Side-chain edits in a minibinder directed at a BON domain

The site posed a problem of mixed chemistry: across a helix, several strands and their loops, nonpolar side chains that favor burial lay among histidines and charged groups that favor water or a polar partner. The target was a BON domain-containing protein from an Armatimonadota bacterium, possibly a single domain of it, and the ligand was a 77-residue minibinder. All structures and binding effects described here were model predictions, and experiments might show otherwise.

Target sequence: MGDERAELADQIERAIANKLRMWAIHVEVTDETVVLQGGVRTSQEYHQAMEVAHELAGKRGVIAEIIVRQEPTTHE

Starting binder sequence: PRVLERFEKPVEVDGEPVVGTVTRLRDGGFPYLDIEAVDPAGNRATFRSDDPDPEKIAAMIRVQMKRVRRRKREAAR

Each design was made from, and compared with, the best binder up to that point, called the template. Edited positions always belong to the binder. The first template was the starting sequence, which could not be placed on the target with confidence.

(1) Asp27Glu, in the binder's second strand, was predicted to leave binding about unchanged. Asp27 had no reliable placement to compare against, while the longer Glu27 lay near target Glu71. Two neighboring carboxylates tend to repel, so this position offered no evident gain. The template stayed as it was.

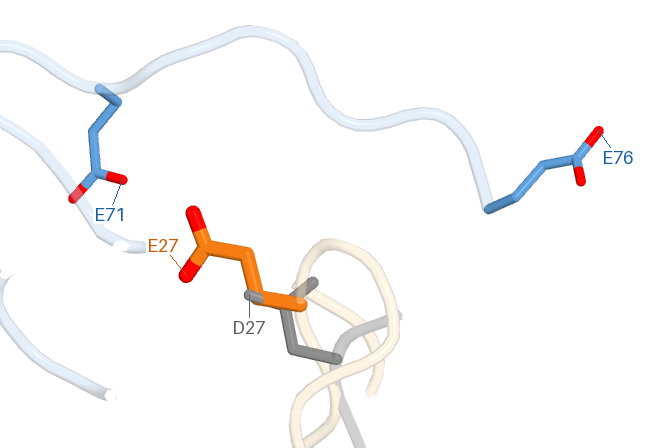
Asp27Glu is shown with target Glu71 and Glu76, with the old side chain in gray, the new one in orange and target residues in blue, as in all close-ups. Here and below, any dashes link polar atoms that lie close in one sampled model; the text counts only contacts that most of the models share.

(2) Ala59Asn, in the binder's helix, was predicted to be tolerated, with no real improvement. A small polar amide replaced a methyl group, but the binder's position remained uncertain with either, so no contact could be assigned. The edit was not kept.

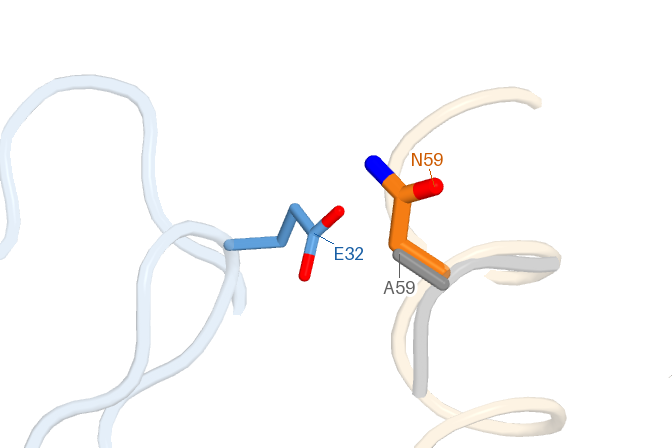
Ala59Asn is shown with target Glu32.

(3) Ala59Lys underperformed in silico. It put a long, positively charged side chain at the same helical position. Neither version docked convincingly, which left the decline without a structural explanation. Ala59 was retained.

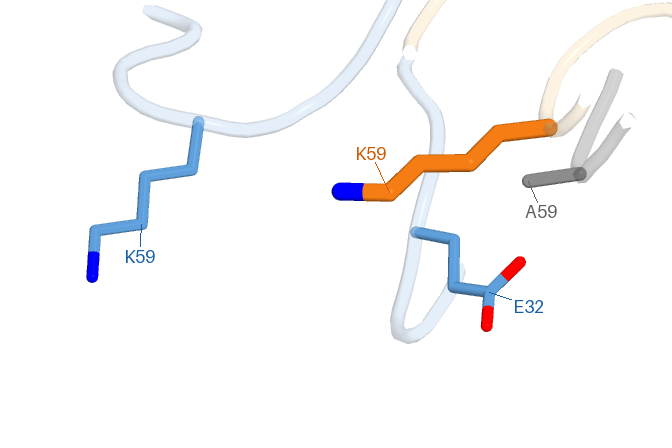
Ala59Lys is shown with target Glu32 and Lys59.

(4) Ser49Glu, in the fourth strand, was predicted to diminish binding. The edit exchanged a compact hydroxyl for a longer, charged group that is costly to bury. Whether that mattered was unclear, as the binding mode was unresolved before and after. The template kept its serine.

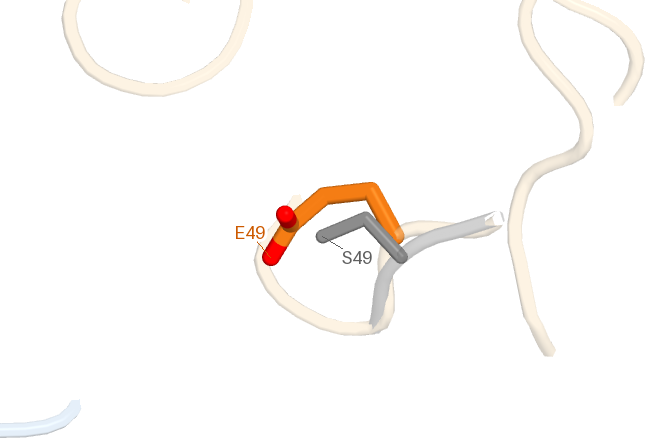
Ser49Glu is shown with the old binder laid onto the new pose and no target residue near enough to be drawn.

(5) Asp51Asn, in the loop after the fourth strand, was predicted to weaken binding. The amide preserved the shape of aspartate while removing its charge. With no dependable complex for either sequence, the loss could not be traced to a contact, and the edit was dropped.

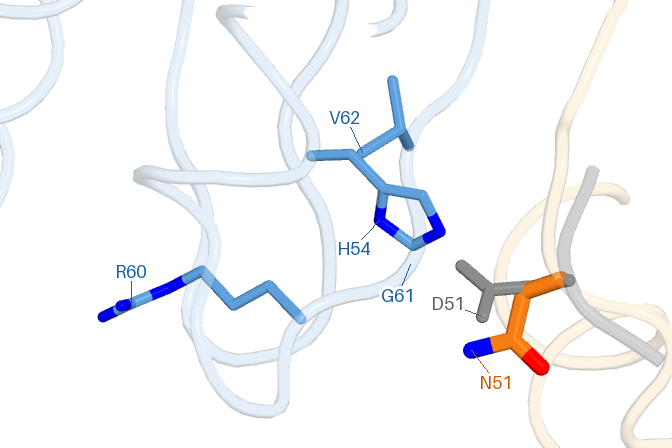
Asp51Asn is shown with target His54, Arg60, Gly61 and Val62.

(6) Asp50Val, in the same loop, was predicted to boost binding. Where the aspartate version had lacked a settled position, Val50 rested against Met50 and His54 of the target helix. A branched hydrocarbon can cover a methionine and the face of an imidazole without the cost of stripping water from a carboxylate, which probably explained the gain. This design became the template.

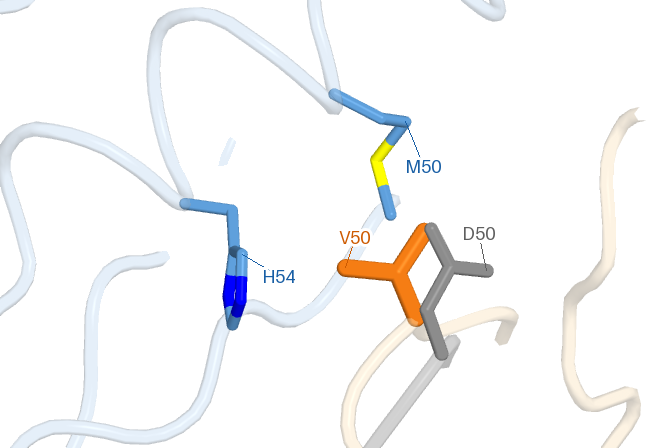
Asp50Val is shown with target Met50 and His54.

(7) Gln64His, in the binder's helix, was predicted to be severely damaging. Gln64 had lain against target Ile63 and hydrogen-bonded to target Glu65, whereas the histidine variant could not be positioned reliably. The flexible glutamine could offer its methylenes to one neighbor and its amide to the other, a pairing that a rigid ring probably could not reproduce. Gln64 stayed.

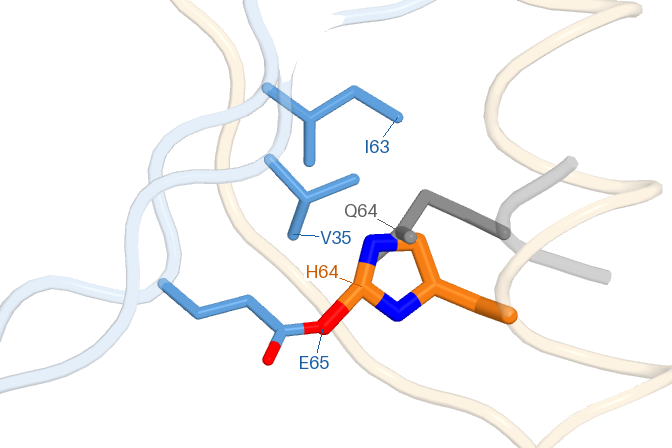
Gln64His is shown with target Val35, Ile63 and Glu65.

(8) Arg67Leu/Arg71Leu greatly underperformed in silico. Both arginines, a turn apart on the binder's helix, had formed salt bridges with target Glu65, and no credible complex remained with the leucines. Leucine suits a helix but cannot compensate a carboxylate, so lost charge pairing was the likely cause. The share of each edit was unknown, and both were discarded.

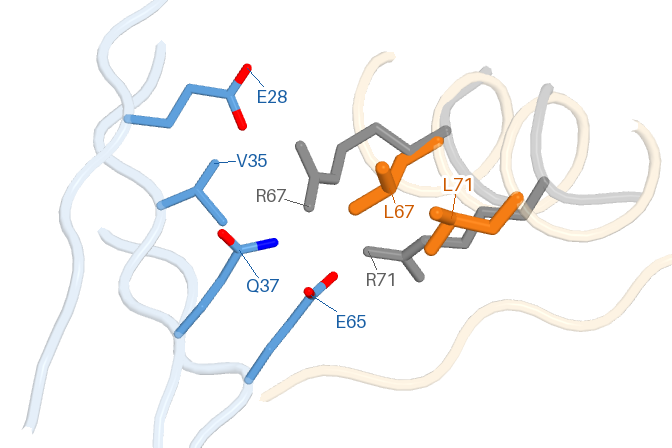
Arg67Leu/Arg71Leu is shown with target Glu28, Val35, Gln37 and Glu65, with the variant laid onto the earlier design's pose.

(9) Phe30Asp, in the third strand, was predicted to be damaging. The phenyl ring had leaned on target His47 and Glu51, and its replacement left the docking uncertain. A short carboxylate would cover less of the histidine and bring negative charge toward the glutamate, either of which could have contributed. The template was unchanged.

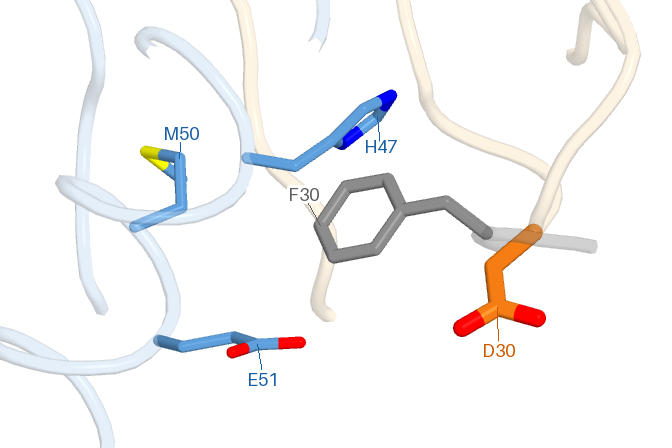
Phe30Asp is shown with target His47, Met50 and Glu51.

(10) Asp27Lys/Val63Ile was predicted to weaken binding sharply. In the template, Asp27 on the second strand touched target His47, and Val63 on the helix touched target Thr33. The variant had no well-defined binding mode. Charge reversal beside the histidine and crowding by an extra methyl group were both plausible causes, but the paired edits could not be separated. Neither was carried forward.

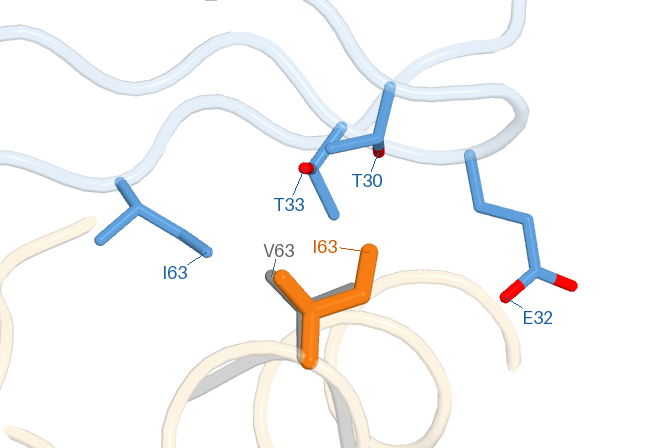
Val63Ile is shown with target Thr30, Glu32, Thr33 and Ile63, with the variant laid onto the earlier design's pose.

(11) Arg48Lys, in the fourth strand, was predicted to strengthen binding greatly. Like the arginine, Lys48 lay against target Tyr46 and made a backbone-to-backbone hydrogen bond with target Ala64, as occurs when strands pair. These unchanged contacts did not explain the gain. Possibly the slimmer lysine fitted more easily beside the aromatic ring while preserving the positive charge. The design was adopted as the template, now carrying Lys48 and Val50.

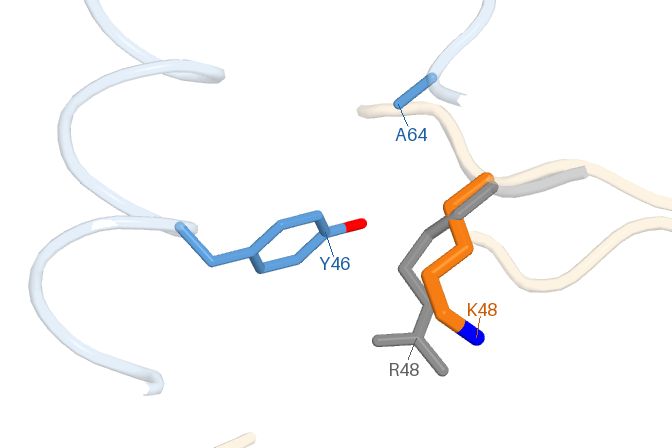
Arg48Lys is shown with target Tyr46 and Ala64.

(12) Phe30Leu/Asp51Asn was predicted to diminish binding substantially. Phe30 in the third strand had covered target His47, Met50 and Glu51, and Asp51 in the loop had adjoined target His54. After the edits, the binder's placement was doubtful. Asp51Asn had already been unfavorable alone in design 5, although in a different background, so the loss could not be assigned to leucine or taken to show that an aromatic ring was required. Both edits were dropped.

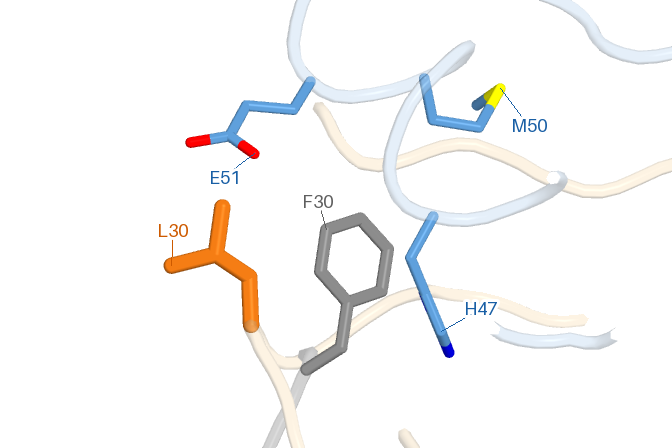
Phe30Leu is shown with target His47, Met50 and Glu51.

(13) Asp27Glu/Phe30Gln, in the second and third strands, outperformed the template in silico. Asp27 had touched and hydrogen-bonded to target His47, while Glu27, one methylene longer, hydrogen-bonded to both Tyr46 and His47 of the target. Gln30 stayed against His47 but gave up the phenylalanine's contacts with target Met50 and Glu51. Elsewhere, binder Tyr32 came to rest on target His47, binder Gln64 gained packing against target Glu65, and binder Arg67 formed a hydrogen bond to target Gln37, while binder Lys56 lost touch with target Arg60. These dispersed changes suggested a modest resettling of the interface around better polar pairing. Neither edit could be credited alone, and Asp27Glu had been neutral in the starting sequence. Both entered the template.

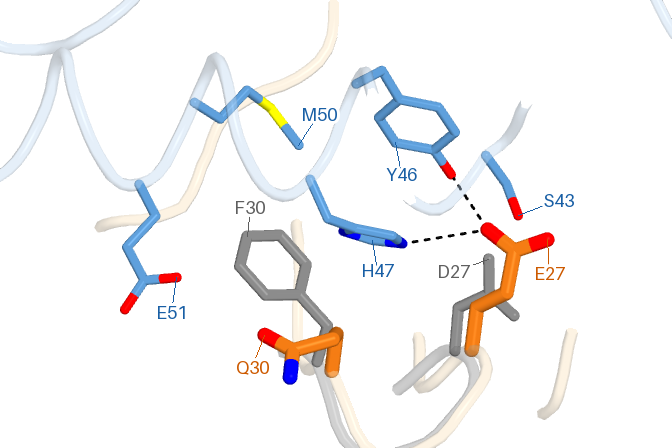
Asp27Glu/Phe30Gln is shown with target Ser43, Tyr46, His47, Met50 and Glu51.

(14) Lys48Glu was predicted to be highly damaging. The fourth-strand lysine had provided packing against target Tyr46 and the main-chain hydrogen bond to target Ala64, and with glutamate the complex became uncertain. Because glutamate can make the same backbone bond, the side chain was probably responsible. Lysine and arginine both offer a long, cationic group suited to an aromatic face, which a shorter anion does not. Lys48 was retained.

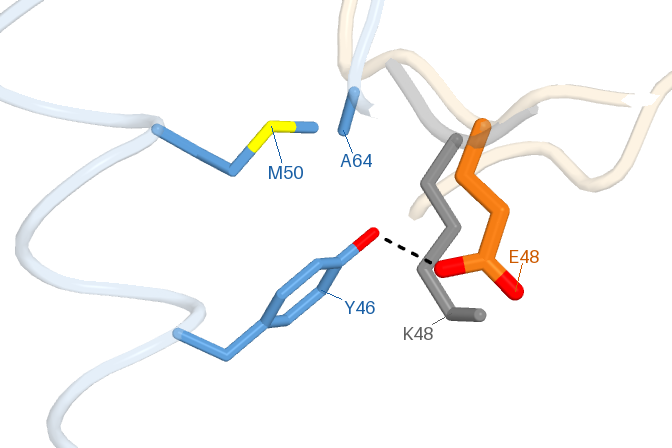
Lys48Glu is shown with target Tyr46, Met50 and Ala64.

(15) Tyr32Lys, in the third strand, underperformed by a wide margin in silico. Tyr32 had hydrogen-bonded to target Tyr46 and lain against target His47, but the lysine variant found no dependable fit. A flexible amine was presumably a poor substitute for a flat ring that both covered surface and held a hydroxyl in position. The edit was rejected.

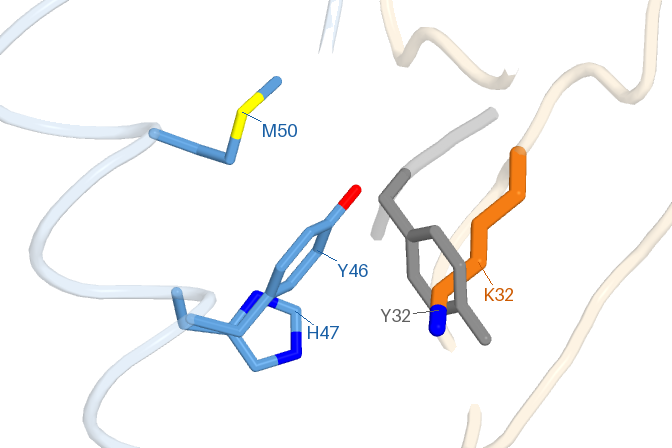
Tyr32Lys is shown with target Tyr46, His47 and Met50.

(16) Lys56Ser, in the binder's helix, was predicted to weaken binding markedly. Lys56 had run alongside target Lys59, presumably through its hydrocarbon portion given their like charges, and the serine variant could not be placed with assurance. Serine lacks that reach and is less favorable in a helix, although the contact alone hardly accounted for so large a loss. The template kept Lys56.

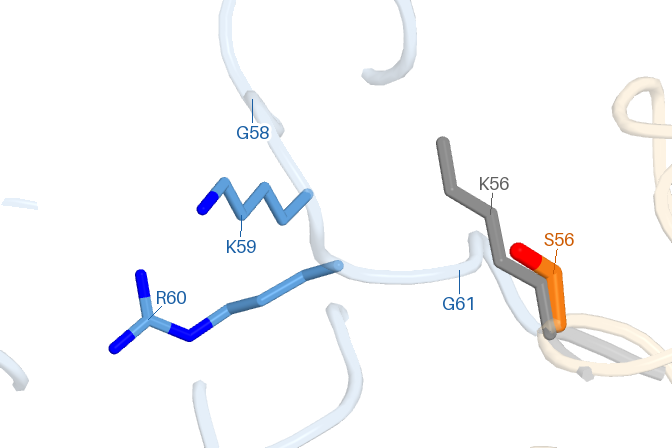
Lys56Ser is shown with target Gly58, Lys59, Arg60 and Gly61, with the variant laid onto the earlier design's pose.

(17) Ser49Ile, in the fourth strand, was predicted to cause a large drop in binding. Ser49 had hydrogen-bonded to the backbone of target Val62, whereas isoleucine has no hydroxyl and gave no trustworthy complex. Together with Ser49Glu in design 4, this suggested that a small polar group suited the close approach to the target strand better than a larger one, whether charged or nonpolar. Ser49 remained.

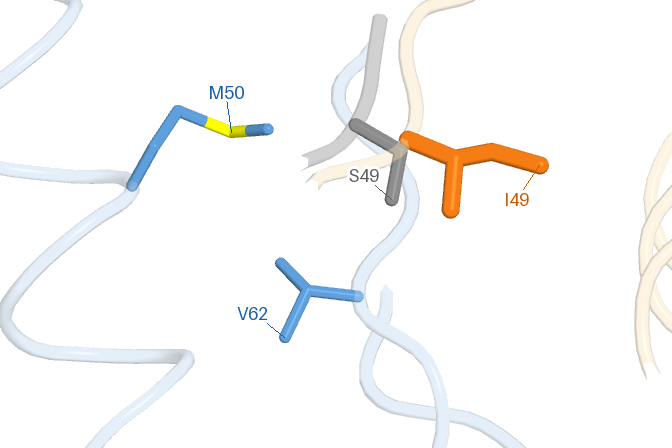
Ser49Ile is shown with target Met50 and Val62.

The best binder overall was design 13, which carried Asp27Glu/Phe30Gln/Arg48Lys/Asp50Val. It far outperformed the starting sequence in silico, and its interface was predicted with confidence.

Final binder sequence: PRVLERFEKPVEVDGEPVVGTVTRLREGGQPYLDIEAVDPAGNRATFKSVDPDPEKIAAMIRVQMKRVRRRKREAAR

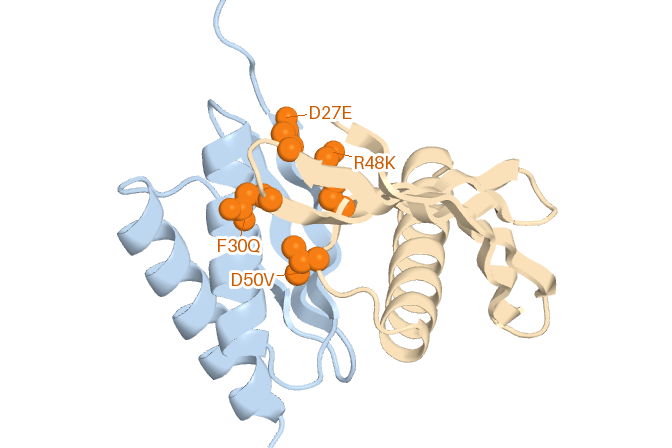
The whole final complex is shown with the target in pale blue, the binder in pale orange and the side chains that differ from the start as orange spheres.

Along the target helix, the predictions favored nonpolar Val50 against target Met50 and His54, and a polar and aromatic group of Glu27, Gln30 and Tyr32 around target Tyr46 and His47, with Glu27 and Gln30 supported only as a pair. Where the binder's fourth strand met target Val62 and Ala64, they favored a small hydroxyl at position 49 and a slim, cationic lysine at 48, beside target Tyr46. On the binder's helix, they favored Gln64, Arg67 and Arg71 as hydrogen-bond and charge partners for target Glu65, and the long Lys56 beside target Lys59. Binder Phe47, Met60 and Val63 packed around target Ile63, and binder Arg62 paired with target Glu32, although none of these was edited alone.

The predictions disfavored acids at binder positions 30, 48 and 50, larger side chains at 49, asparagine at 51, serine at 56, lysine at 32 or 59, histidine at 64, and joint replacement of the arginines facing target Glu65 with leucine. Overall, they favored added hydrophobicity where it met the target's methionine and histidine patch, and preserved polar partners where the target presented a carboxylate or exposed backbone.